# Editing a minibinder against the flagellar protein FliS

The starting design is a 94-residue minibinder that lays two helices against a largely helical face of its target, the flagellar protein FliS from Acidithrix. All structures and binding outcomes described here are computed, not measured.

Target sequence: MYSKPNDYVKDAILTASPTQRLLMFLDRLEIDMKRAEMGFNDGNVQSRNDALIHAQEIVLHLRDSLRPDIWDGAIQLASVYGFIYSELVYANIRADRKRFDVANNLILQIITAWRGAAMQIQEEGASIGVA

Starting design: SLERLRDIAVAALARLLKQLGAFLVAVLAGELSEEAIRKEGERLNKNMKAVPDFFKAHEAGDEIEVLEDTDEYVRVRIKDKSGEVIVVTLLKKD

A model of the two together, with the target as the first chain:
Amino acid sequence: MYSKPNDYVKDAILTASPTQRLLMFLDRLEIDMKRAEMGFNDGNVQSRNDALIHAQEIVLHLRDSLRPDIWDGAIQLASVYGFIYSELVYANIRADRKRFDVANNLILQIITAWRGAAMQIQEEGASIGVA
Amino acid sequence: SLERLRDIAVAALARLLKQLGAFLVAVLAGELSEEAIRKEGERLNKNMKAVPDFFKAHEAGDEIEVLEDTDEYVRVRIKDKSGEVIVVTLLKKD
């Protein structure tokens, strides 16, 4: 007897710490952006669309995971995630490489920032109150 | 031009996000006093608002007027369709 692939994914997510879950989302987002970039470069509309749709979902998840009750700067960061989401949407539906490059640059800064913070949390067990 | 202002705004936001990353690491490493944390957190929060406000106005076709354009920043007046006015500062440097 063997379990379905969906069961493996659910089990990994349910047992991951909040920091590990954040790092998993950031890794997937980074992959999505690389795939979308290749889709733009190669003229592969299907690849670009699939990658950007998934990236949009992760960006919204990151925004919705923010805790403004812990850090009031989370309100402004949510607005930044909203802007990135909009850039990804229009990059996709309008095939707009400039909007994609904007979103990609900002996403890479966010990924770098959160990975740095996550490393500190793993060393100290601290909570940062951001997604 | 509006294209130039947009480029300035994107660069400003990218720098702010990098500064946020450095700030979070310093906080978690215990490198900052409570007062420094509060002061820098407030600065980052305030400055991060400016760029989404600019892009919202740009997307909406709001009236945008350059008030000052220096080496350190651009200050713009935004007038929305209802006549409400805000002033936004886009930083060019740290």

Binder helix 1 runs along a mostly nonpolar strip of FliS, with Val10, Leu13, Leu17, Leu20, Leu24, Val25 and Leu28 facing the target. Near its beginning, Glu3 and Arg6 form salt bridges with target Lys98 and Glu87. Binder helix 2 covers the target surface from Gly73 to Phe83, and its Glu59 pairs with target Arg99.

Each candidate carries one edit to the binder and is compared with the parent, the best design so far.

## L13G

Leu13, in binder helix 1, rests against target Val80 and Leu106, and this candidate replaces it with glycine. Computed binding goes down sharply, and the complex can no longer be modelled reliably. Losing the side chain probably leaves a hollow between the nonpolar surfaces, and glycine also tends to destabilize helices.

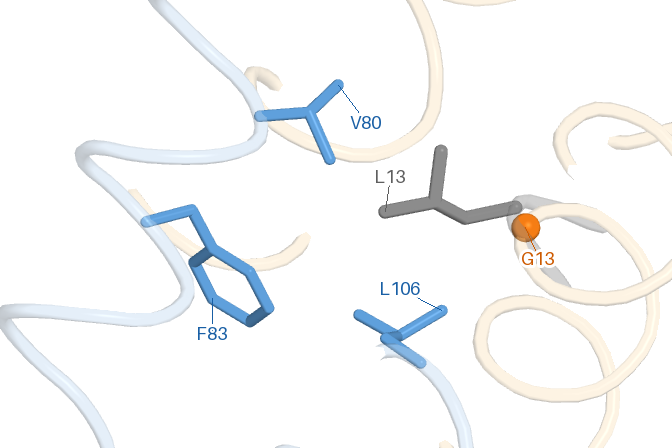
L13G beside target Val80, Phe83 and Leu106, with the old side chain in gray, the new one in orange and target residues in blue. In every panel, a dashed line is a polar contact in that particular model; the text counts only contacts that most of the models share.

## K49R

Arginine takes the place of Lys49, which lies against target Gln76 from helix 2. The prediction is essentially unchanged, so the parent stays. Arg49 keeps the Gln76 contact, and binder Asn45 gains a hydrogen bond to target Asp72 without evident benefit. One long, positive side chain seems to serve as well as the other.

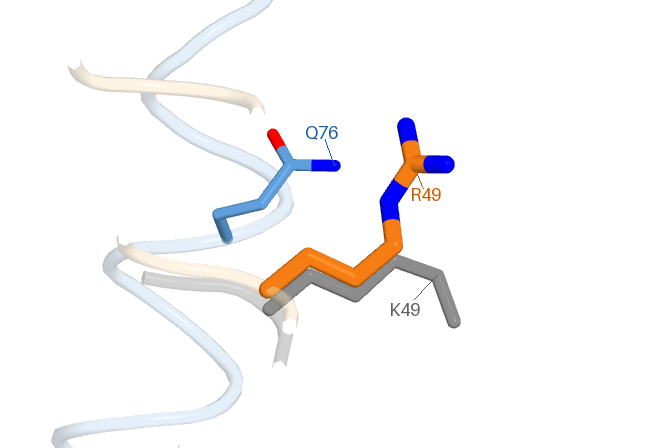
K49R shown with target Gln76.

## K18Q

Lys18 in helix 1 only grazes target Gln109. Changing it to glutamine leaves computed binding about level, and the edit is not kept. Gln18 sits against Gln109 and hydrogen-bonds to it, but an exposed hydrogen bond may gain little over the bonds both amides could make with water.

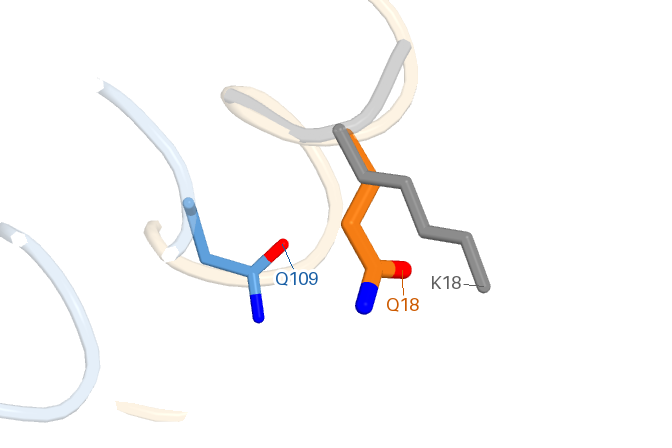
K18Q shown with target Gln109.

## V10L

This edit lengthens Val10, which contacts target Val102 from helix 1, to leucine. It is predicted to weaken binding greatly, with no dependable placement of the binder. Both residues are hydrophobic, so shape is the likely problem: the site may accept compact valine but lack room for a longer side chain.

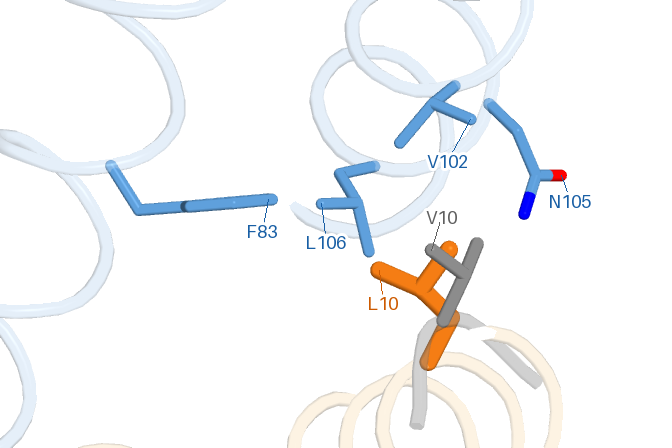
V10L among target Phe83, Val102, Asn105 and Leu106.

## V25E

Val25 in helix 1 sits over target Gly116 and is changed to glutamate. The candidate comes out far behind in the prediction, and its binding arrangement is uncertain. Glycine leaves a shallow surface that a small nonpolar group can cover, whereas a carboxylate there would probably shed water without finding a compensating charge.

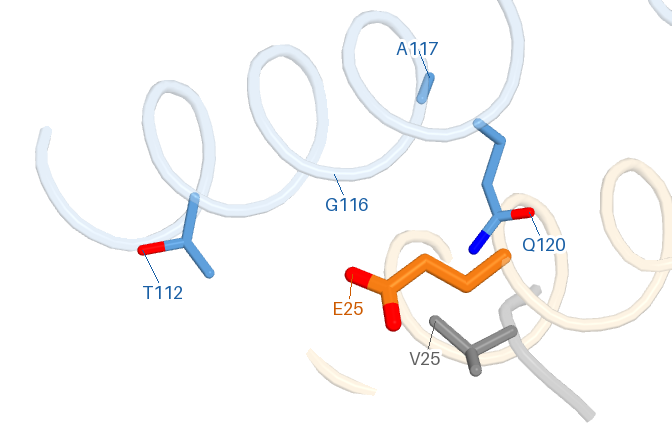
V25E near target Thr112, Gly116, Ala117 and Gln120.

## L13Y

Tyrosine is tried in place of Leu13, against target Val80 and Leu106. The modelled interface deteriorates severely, leaving no trustworthy picture of the new contacts. The rigid ring and its hydroxyl may not fit this nonpolar space. Together with the glycine result, this suggests a site suited to a side chain of about leucine's size.

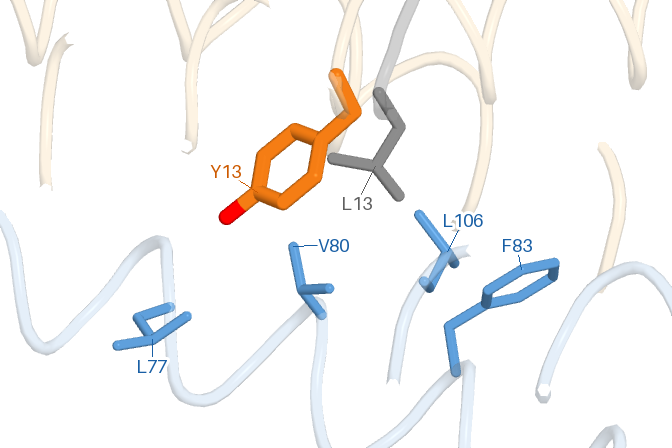
L13Y among target Leu77, Val80, Phe83 and Leu106.

## K18E

Here Lys18, in marginal contact with target Gln109, becomes glutamate. The edit is computed to be strongly unfavorable, and the binder's position becomes unreliable. The original contact does not explain so large an effect. Since neutral glutamine is tolerated, the added negative charge is a likelier cause than the lost positive one.

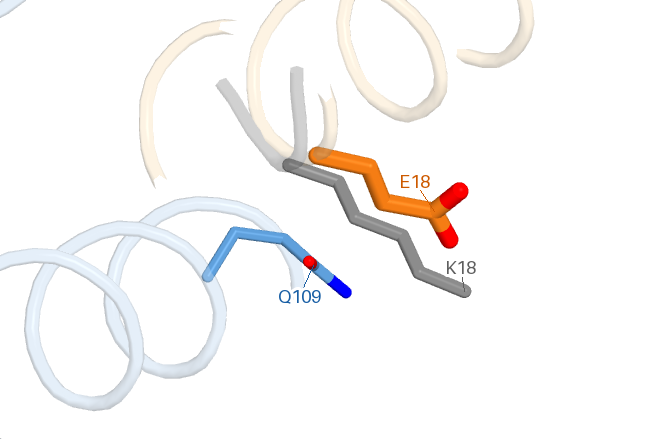
K18E, laid onto the earlier design's pose, with target Gln109.

## A29P

Ala29, toward the end of helix 1, brushes target Gln120 and Glu124. With proline in its place, computed binding drops steeply and no convincing complex emerges. Proline lacks the backbone hydrogen that a helix needs for hydrogen bonding, so it may distort the turn holding the neighboring binder residue Leu28 against the target.

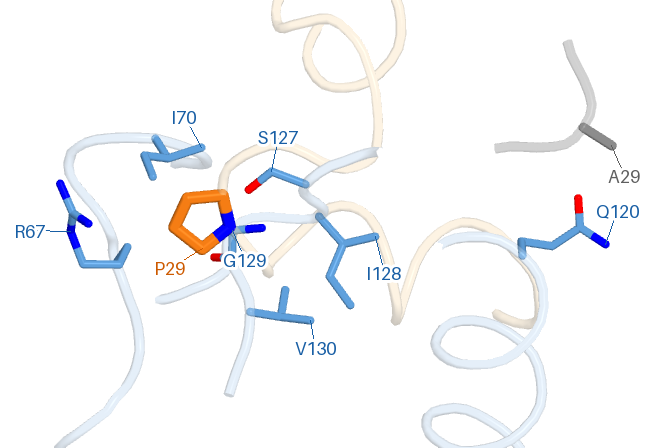
A29P, laid onto the earlier design's pose, with target residues including Arg67, Ile70, Gln120 and Ile128.

## L20V

Leu20 in helix 1 meets target Trp71 and Trp114, and this candidate shortens it to valine. The prediction barely moves, and the parent is retained. Val20 still reaches both tryptophans, while binder Glu59 now lies near the like-charged target Glu87. Leucine's extra length apparently adds little to the fit.

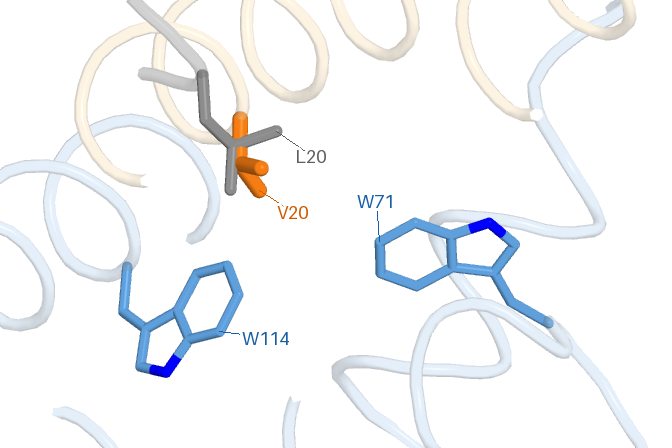
L20V beside target Trp71 and Trp114.

## L28R

Arginine replaces Leu28, which covers target Ala117, Gln120 and Ile121 from late in helix 1. The edit is predicted to weaken binding substantially, and the docking becomes doubtful. A long, charged side chain is probably a poor substitute for leucine over the nonpolar surface of Ala117 and Ile121.

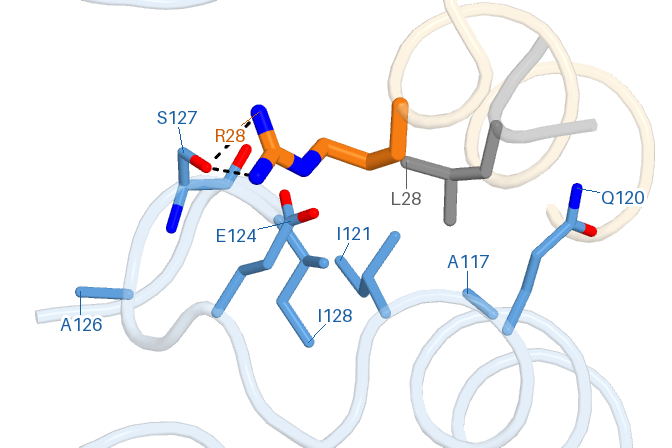
L28R with target residues including Ala117, Gln120, Ile121 and Glu124.

## L20W

Leu20, the binder's contact with target Trp71 and Trp114, is enlarged to tryptophan. This candidate comes out far ahead in the prediction and becomes the parent. Trp20 keeps both contacts and also reaches target Leu77 and Ala113. The broad indole ring likely fills a hydrophobic recess that leucine and valine leave partly empty. Binder Glu59 again approaches target Glu87, as it does with valine, so that shift is unlikely to explain the gain.

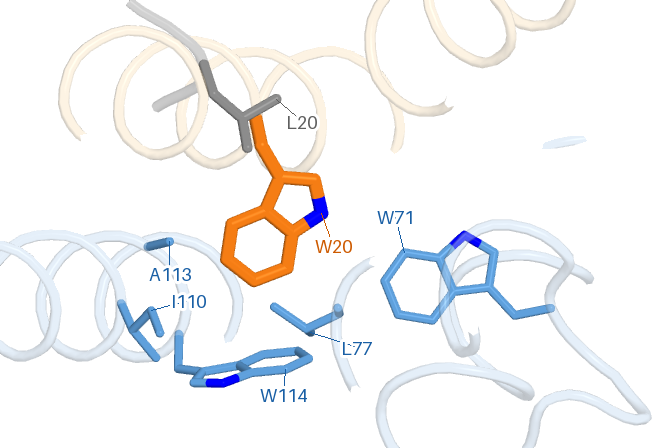
L20W among target Trp71, Leu77, Ile110, Ala113 and Trp114.

## R6L

On the parent carrying L20W, leucine replaces Arg6, which forms a salt bridge with target Glu87 but also lies near the positive target Arg99. Computed binding falls heavily, and the model gives no secure position for the binder. The salt bridge probably matters more than any repulsion from Arg99, and leucine is poorly matched to such charged surroundings.

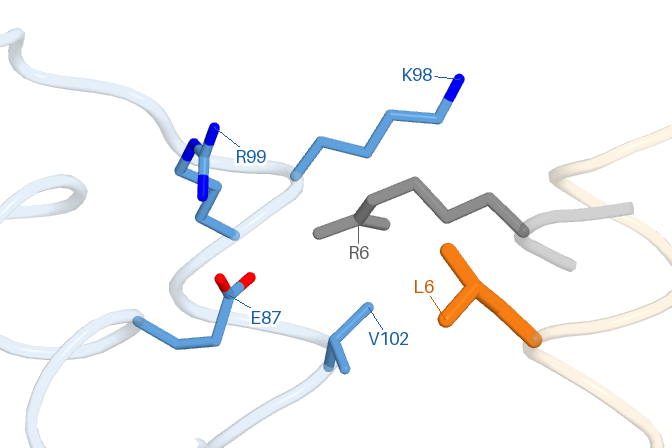
R6L near target Glu87, Lys98, Arg99 and Val102.

## F55L

Phe55 in helix 2 leans on target Phe83 and is exchanged for leucine. The modelled interface improves markedly, and F55L is carried forward alongside L20W. Leu55 contacts the same Phe83, so the contacts alone do not account for the gain. A smaller, more flexible side chain may settle against the target ring more easily.

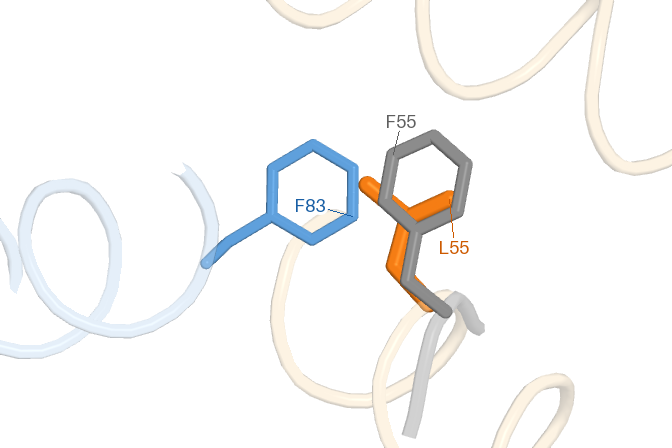
F55L beside target Phe83.

## P52M

Pro52 lies within helix 2 and, in the current parent, touches target Ser79. Replacing it with methionine is predicted to strengthen binding, and the edit joins the other two in the parent. Met52 contacts Val80 and Phe83 as well as Ser79. Binder Lys49 regains its contact with target Gln76, while binder Glu59 loses its salt bridge to target Arg99. Wider nonpolar coverage probably outweighs that loss, and removing a proline may also steady the helix.

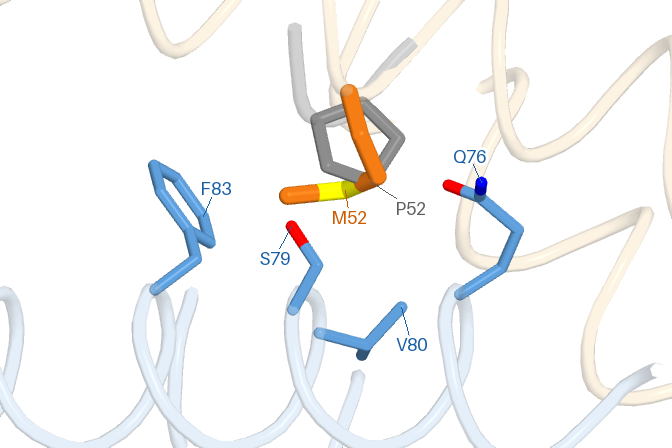
P52M near target Gln76, Ser79, Val80 and Phe83.

## L17K

Leu17, midway along helix 1, nestles among target Val80, Leu106, Gln109 and Ile110. A change to lysine is computed to be highly unfavorable, with no credible bound arrangement. The likely cost is burying a positive charge in a mostly hydrophobic site that offers no acidic partner.

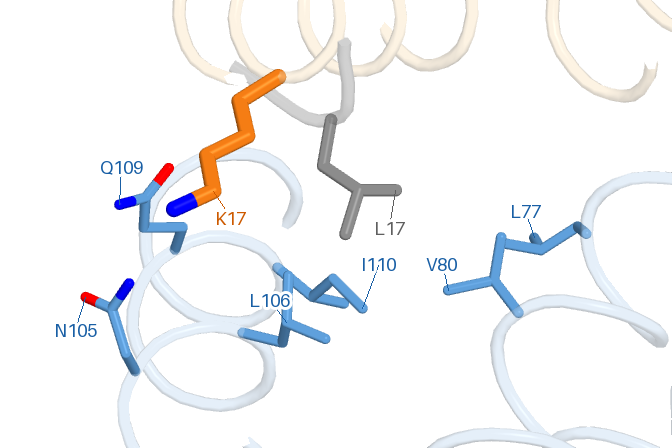
L17K among target Leu77, Val80, Asn105, Leu106, Gln109 and Ile110.

## K49S

This candidate shortens Lys49, which rests on target Gln76, to serine. It finishes roughly even with the parent in the prediction and is not adopted. Ser49 still touches Gln76. With arginine also making little difference, neither length nor positive charge appears important at this position.

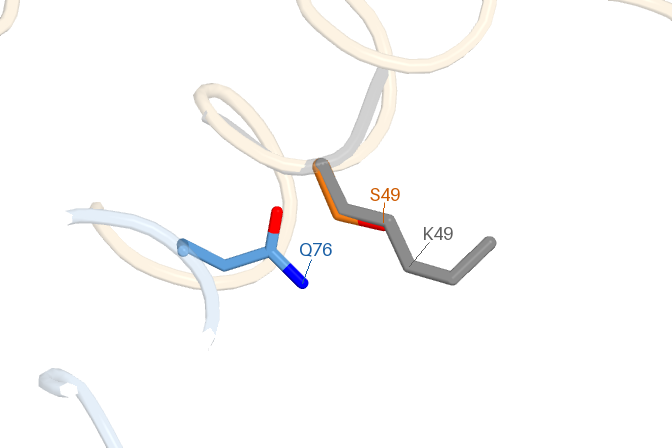
K49S shown with target Gln76.

## G21E

Gly21 in helix 1 makes only faint contact with target Ala113. When it becomes glutamate, computed binding goes down, and the parent stands. Glu21 presses against target Thr112 and Ala113, while binder Leu17 loses contact with target Val80. The new side chain may nudge the helix out of place, and neither of its target neighbors can offset its charge.

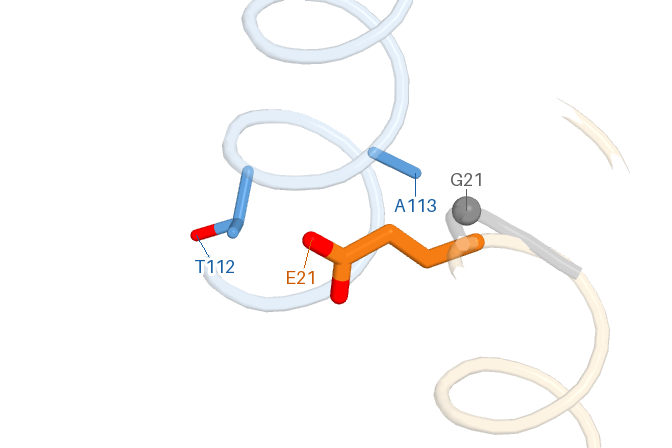
G21E beside target Thr112 and Ala113.

## A29N

In the current parent, Ala29 lies against target Gln120, and this edit makes it asparagine. Predicted binding holds about steady, so the edit is left out. Asn29 hydrogen-bonds to Gln120, while binder Leu17 loses its contact with target Val80. These effects may cancel, or both may be minor. The result fits the inference that proline's difficulty here lies in the backbone.

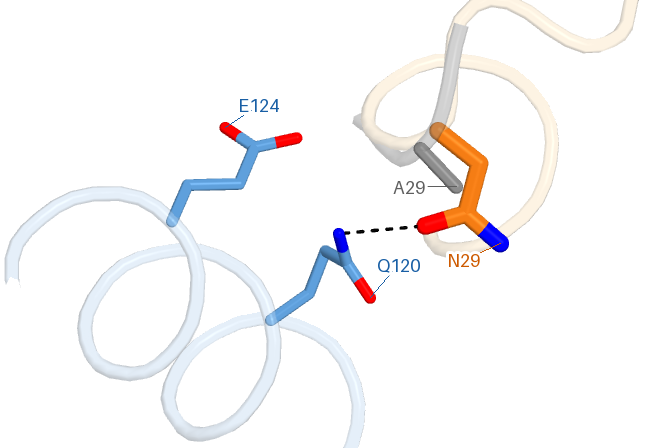
A29N near target Gln120 and Glu124.

## The final design

The best design overall combines L20W, F55L and P52M. It comes out far ahead of the starting design in the prediction, and its interface is modelled with confidence.

Final sequence: SLERLRDIAVAALARLLKQWGAFLVAVLAGELSEEAIRKEGERLNKNMKAVMDFLKAHEAGDEIEVLEDTDEYVRVRIKDKSGEVIVVTLLKKD

Relative to the start, it also shows a salt bridge from binder Asp7 to target Lys98 and a hydrogen bond from binder Lys56 to target Ser79, although neither binder residue is edited.

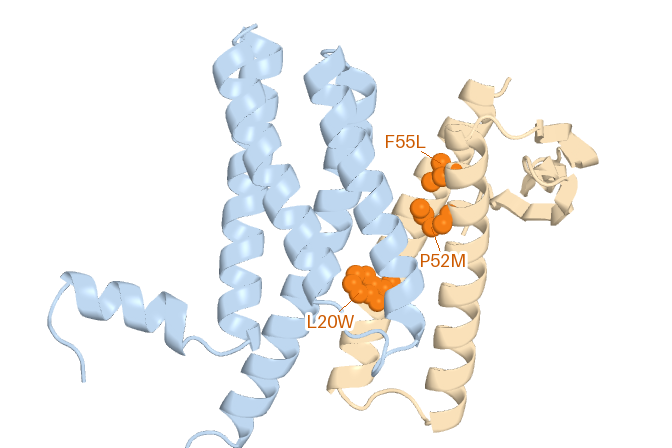
The whole final complex, with the target in pale blue, the binder in pale orange and side chains that differ from the start as orange spheres.

## What FliS wants from a binder

The predictions favor a continuous nonpolar face on binder helix 1, with each side chain sized to its site. That means compact valine at position 10 against target Val102, leucines at 13 and 17 over target Val80 and Leu106, and a large tryptophan at 20 beside target Trp71 and Trp114. Farther along, they favor valine at 25 over target Gly116 and leucine at 28 over target Ala117 and Ile121. Binder Arg6 is worth keeping as the partner of target Glu87.

On helix 2, the predictions favor flexible hydrophobic side chains around target Phe83: methionine rather than proline at 52, and leucine rather than phenylalanine at 55. Binder position 49 accepts long or short polar residues, and added hydrogen bonds from positions 18 and 29 bring no clear computed gain.

The changes to avoid, according to these predictions, are charges at binder positions 17, 25 and 28, glutamate at 18 or 21, extra bulk at 10 or 13, removal of the side chain at 13, and proline near the end of helix 1.